# Minibinder substitutions against an MSMEG_0570 family protein

The target is the MSMEG_0570 family nitrogen starvation response protein from Verrucomicrobiota.

Target sequence: MPEVIFTVQLPSGETKRCYSPSSVVHDYFKTGEIMSVTEFTNRSRNALTEASERVRKKFGFSCTSAAAQLDEIEHFTSTQPPNATVRIVDI

Starting binder sequence: PHSLSLREFRRLMFELMRSYANFFREVEERLKKDPSPEAVKRYMRALVKYAIDEHPEYRHRLESILITVEAFSADLLKEIFEEIMAEINQ

Here is the predicted structure of the unmutated complex.
């Protein structure tokens, strides 16, 4: 129902389960979509920033889980070639 | 929409809070610093309103929960919250 998990496959073949506190992430990704590492990182930043703002508007605090997920995404993508592909396995 | 019985509110509120378990970890940490019944009521209200915005297809059920949050005293809501959190953490 409420929190969204999107699972992605990195160029290495490794899968990662990513968290968003808002359904807005469905506006940024579709199951089966393939994109570059760079595009995945940019879309993730936009999606999690918007999700965090929705939390802030309703609860009055910044969502630390959304910020942590973005940090994690930037970390695990930093070791991948920017033009390699990421696949959205499930959302 | 109508207010819920205590039993139905507990059941539905449990399901809602469990569905937001990662988010409620953050709320729980903040409540350690301000464990007042009023803070609990504010967070429960905010959670239900957030769920309505995120899932308008469940609006009917969620509005009944919201009406009940507003109708119950903060002291009762805190008791219910603590019971639910104990159950989730087990």

All structures and binding effects described here are model predictions, and none is an experimental measurement.

## The rim near target K58 and F61

Q: What happens when the starting binder takes R30->V in helix 2 and D53->P in helix 3?

A: The pair is predicted to be harmful. Originally, binder R30 rests against target F61, and binder D53 forms a salt bridge with target K58. The variant cannot be placed reliably. Proline removes the charge and may distort the helix, but valine could share the blame.

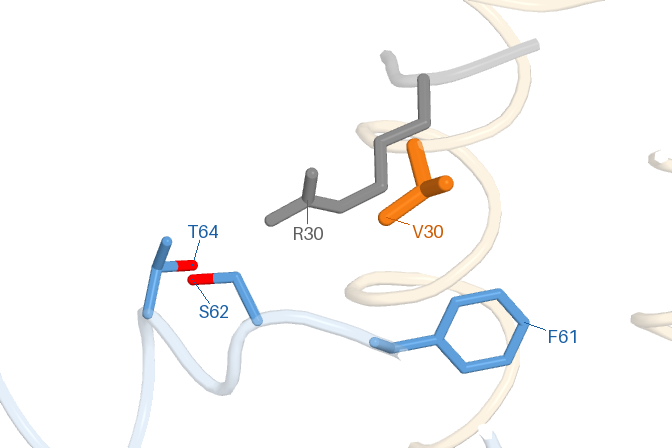
R30->V near target F61, S62 and T64, with the old side chain gray, the new one orange and target residues blue. Dashes in these pictures mark polar contacts in a single prediction; the text goes by what most predictions agree on, which may be fewer bonds.

## The target's N-terminus

Q: How does Y58->V, in a binder loop, compare with the start?

A: It is predicted to be harmful. The tyrosine lies against target M1, and with valine there is no dependable binding arrangement. A short, branched side chain may be unable to reach the methionine.

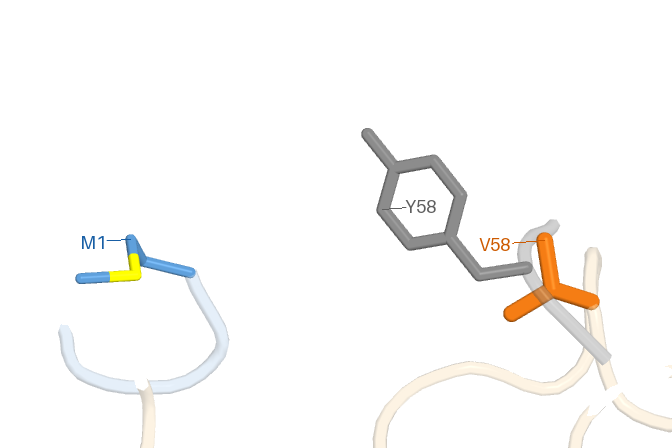
Y58->V beside target M1.

Q: What about H55->F, a nearby binder loop substitution?

A: This too is predicted to be harmful, so the start remains the best design so far. The histidine contacts target M1 and P2. Phenylalanine keeps a ring, but the variant's placement is uncertain, and contacts cannot explain the loss.

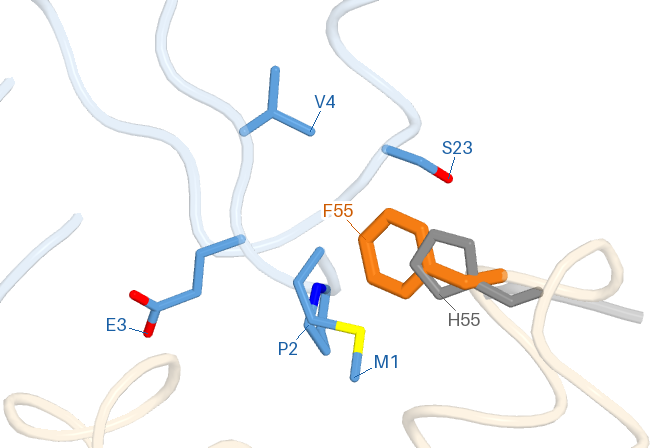
H55->F among target M1, P2, E3 and S23.

## Helix 2 and the hydrophobic patch

Q: What does F23->L do in binder helix 2?

A: The substitution is predicted to be very helpful and is carried forward. Phenylalanine meets target V55, F59 and F61. Leucine keeps V55 and F59, along with a backbone hydrogen bond to target E3. Binder N22 gains hydrogen bonds to E3, and binder V27 reaches F59. The smaller side chain may let the helix settle more snugly.

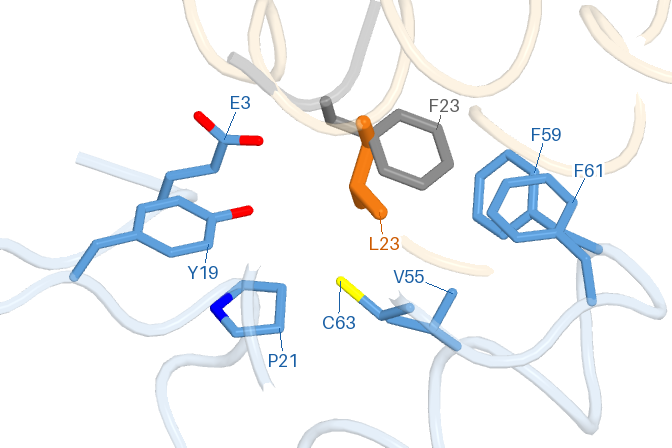
F23->L with target E3, V55, F59 and F61.

Q: With L23 in place, how do A21->M and E26->R fare in the same helix?

A: Together they are predicted to be very harmful, and both are dropped. Binder A21 only grazes target E3, whereas binder E26 lies against target F61, C63 and T64 and hydrogen-bonds to T64 and S65, including their backbone. No reliable complex emerges for the variant. Arginine cannot accept hydrogen bonds as glutamate does, making it the likelier cause, though it is not tested alone.

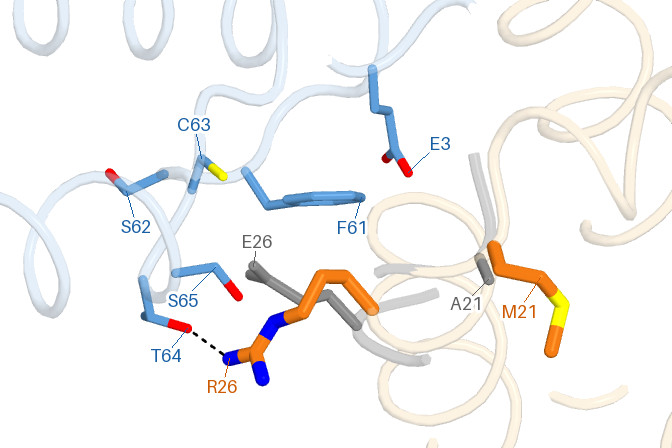
E26->R and A21->M with target E3, F61, T64 and S65.

## Around target K58, F59 and F61

Q: What follows from A46->M in binder helix 3?

A: Methionine is predicted to be harmful, so alanine stays. Either residue touches target F59, but contacts elsewhere disappear: binder L23 with target F59, binder Y43 with target F61, and binder K49 with target K58. The added bulk may wedge the surfaces apart.

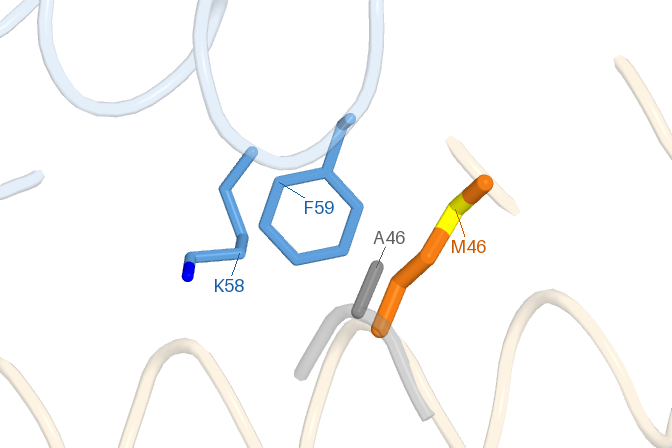
A46->M beside target K58 and F59.

Q: Suppose helix 3 takes A46->L and D53->R. What is the effect?

A: This variant is predicted to be very harmful and is set aside. Binder A46 and D53 normally meet target F59 and K58 respectively, and their replacements yield no trustworthy placement. Leucine may crowd F59, while arginine puts a positive charge opposite the lysine. Either could contribute.

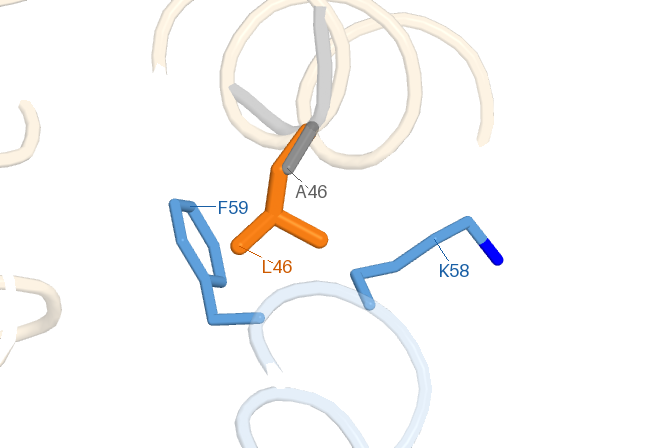
A46->L near target K58 and F59, with the variant overlaid on the earlier design's pose.

Q: How does the binder respond to Y20->K in the loop before helix 2, with F24->P inside that helix?

A: The combination is predicted to be very harmful and is not kept. Binder Y20 lies against target P2 and E3, and binder F24 skims target F59. The variant's contacts are uncertain. Proline lacks a backbone NH and may disturb the helix, while lysine gives up the tyrosine's flat packing surface.

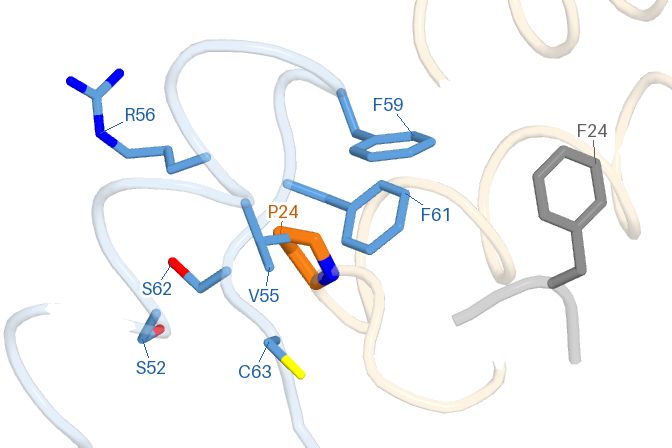
F24->P near target V55, F59 and F61, with the variant overlaid on the earlier design's pose.

Q: What do binder substitutions R30->L and D53->N do together?

A: They are predicted to be very harmful, and neither is retained. Leucine preserves arginine's contact with target F61, but asparagine reduces the salt bridge with target K58 to a glancing touch. Binder Y43 also loses F61. The missing negative charge is a plausible cause, although the pairing prevents a firm assignment.

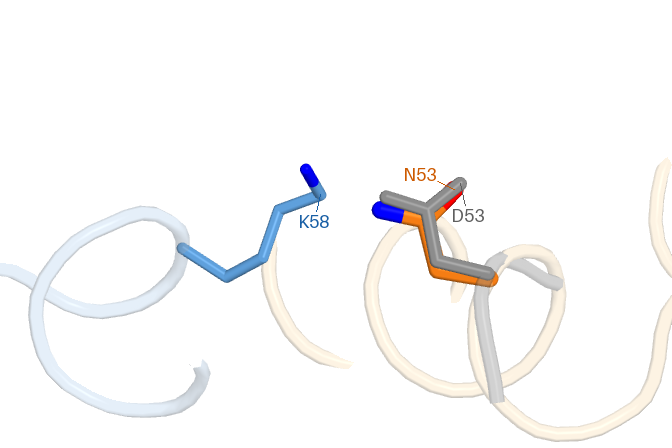
D53->N opposite target K58.

Q: How does A46->Y fare alone in binder helix 3?

A: Tyrosine is predicted to be very harmful and is discarded. Alanine fits against target F59, whereas the variant has no convincing bound arrangement. Taken with the methionine and leucine variants, this suggests little spare room at position 46.

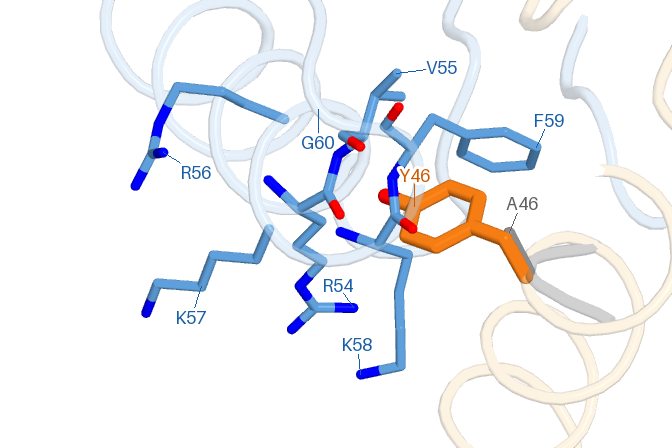
A46->Y near target V55, K58 and F59, with the variant overlaid on the earlier design's pose.

Q: What is the effect of R30->Q in binder helix 2 plus K49->Q in helix 3?

A: The pair is predicted to be helpful and joins L23 in the best design so far. Binder position 30 still contacts target F61, position 49 still contacts target K58, and binder Y43 gains target F59. Removing positive charge near K58 may ease repulsion, but neither substitution can be credited separately.

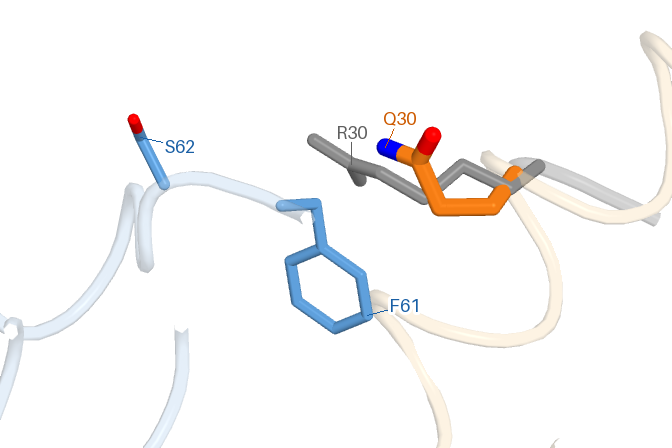
R30->Q beside target F61 and S62.

## Polar contacts at target E3, S22, S23 and K58

Q: What happens with A21->Y in binder helix 2 and E54->T in helix 3?

A: These substitutions are predicted to be very harmful and are left behind. Binder E54 hydrogen-bonds to target S22 and S23 and forms a salt bridge with target R54. Threonine, shorter and neutral, merely brushes target P2 and S23. Binder position 21 stays marginal to target E3, while binder N22 loses its packing there. The lost glutamate network is the likelier explanation.

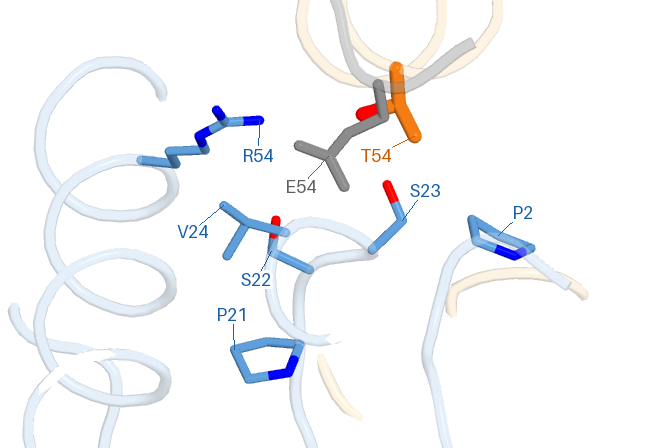
E54->T among target P2, S22, S23 and R54.

Q: And A21->G alone in the binder?

A: Glycine is predicted to be harmless, with no clear gain, so A21 stays. Both residues make only slight contact with target E3, suggesting that the methyl group adds little to the interface.

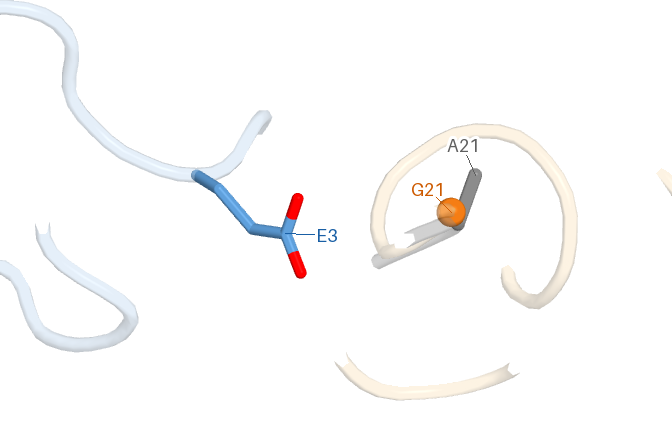
A21->G near target E3.

Q: What does D53->E change in binder helix 3?

A: It is predicted to be harmless, performing about as well as D53, which is retained. The salt bridge with target K58 survives, and binder A46 gains contact with that lysine. Charge may matter more here than length.

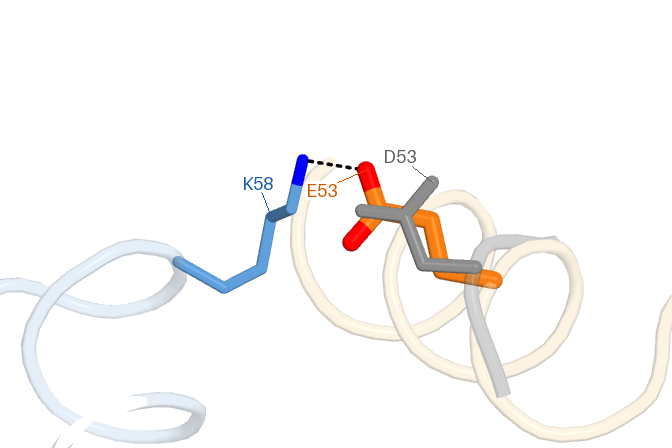
D53->E opposite target K58.

## From the hydrophobic patch to target M1

Q: How do F24->M in binder helix 2 and Y50->F in helix 3 fare?

A: Together they are predicted to be helpful, and both are carried forward. Methionine settles against target F59, which binder F24 hardly reaches. Binder F50 gives up tyrosine's hydrogen bond to the target P21 backbone, keeps target R54, V55, K58 and F59, and adds S22. Binder Y20 gains a hydrogen bond to the target M1 backbone. Better packing may outweigh the lost hydroxyl, though each substitution's share is unknown.

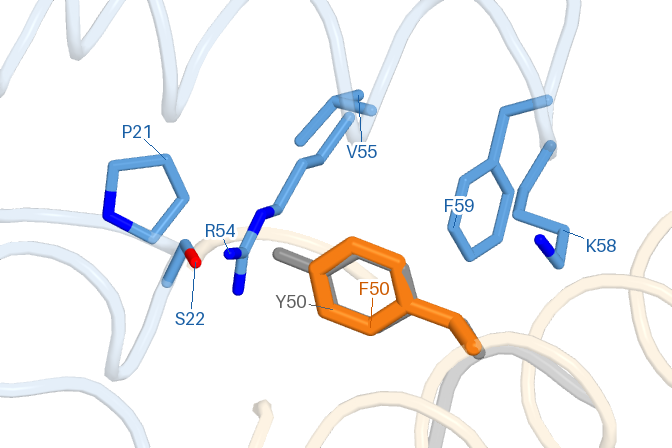
Y50->F among target P21, S22, R54, V55, K58 and F59.

Q: What comes of Q49->E in binder helix 3 with H55->M in the following loop?

A: The pair is predicted to be harmless but offers no clear advantage and is not adopted. Position 49 keeps target K58, while position 55 trades target M1 for a faint touch on P2. Binder Y20 gains P2, and binder A46 gains K58. Meanwhile, binder S19 loses its backbone hydrogen bond with target E3, and binder Y20 and Y58 lose their M1 interactions. These changes may roughly cancel.

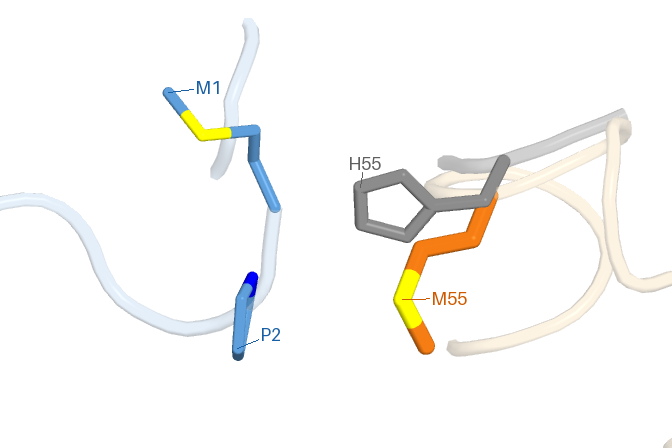
H55->M beside target M1 and P2.

## The whole interface

The best design overall carries F23->L, F24->M, R30->Q, K49->Q and Y50->F, and is predicted to be far better than the start.

Final binder sequence: PHSLSLREFRRLMFELMRSYANLMREVEEQLKKDPSPEAVKRYMRALVQFAIDEHPEYRHRLESILITVEAFSADLLKEIFEEIMAEINQ

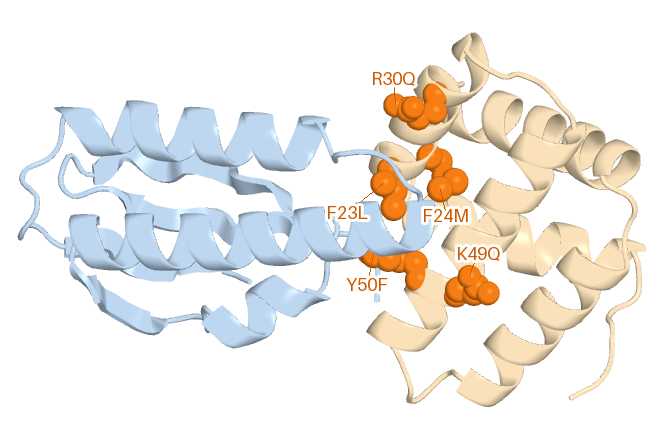
The final complex, with the target pale blue, the binder pale orange and side chains that differ from the start shown as orange spheres.

The predictions favor close hydrophobic packing over target V55, F59 and F61, supplied by binder L23, M24, V27, Y43, L47 and F50, with a small alanine at 46. Leucine at 23 is the only improvement isolated by a single substitution. At the rim, neutral glutamines at binder 30 and 49 are favored as a pair.

Around this patch, the predictions favor acidic binder residues: E26 for target T64 and S65, E54 for target S22, S23 and R54, and aspartate or glutamate at 53 for target K58. Binder S19, Y20, N22, H55 and Y58 hold the target's N-terminal stretch.

In the binder, the predictions argue against bulk at 46, phenylalanine at 55 and valine at 58. With less certainty, because the evidence comes from paired substitutions, they also discourage prolines in the contacting helices and loss of negative charge at 26, 53 or 54.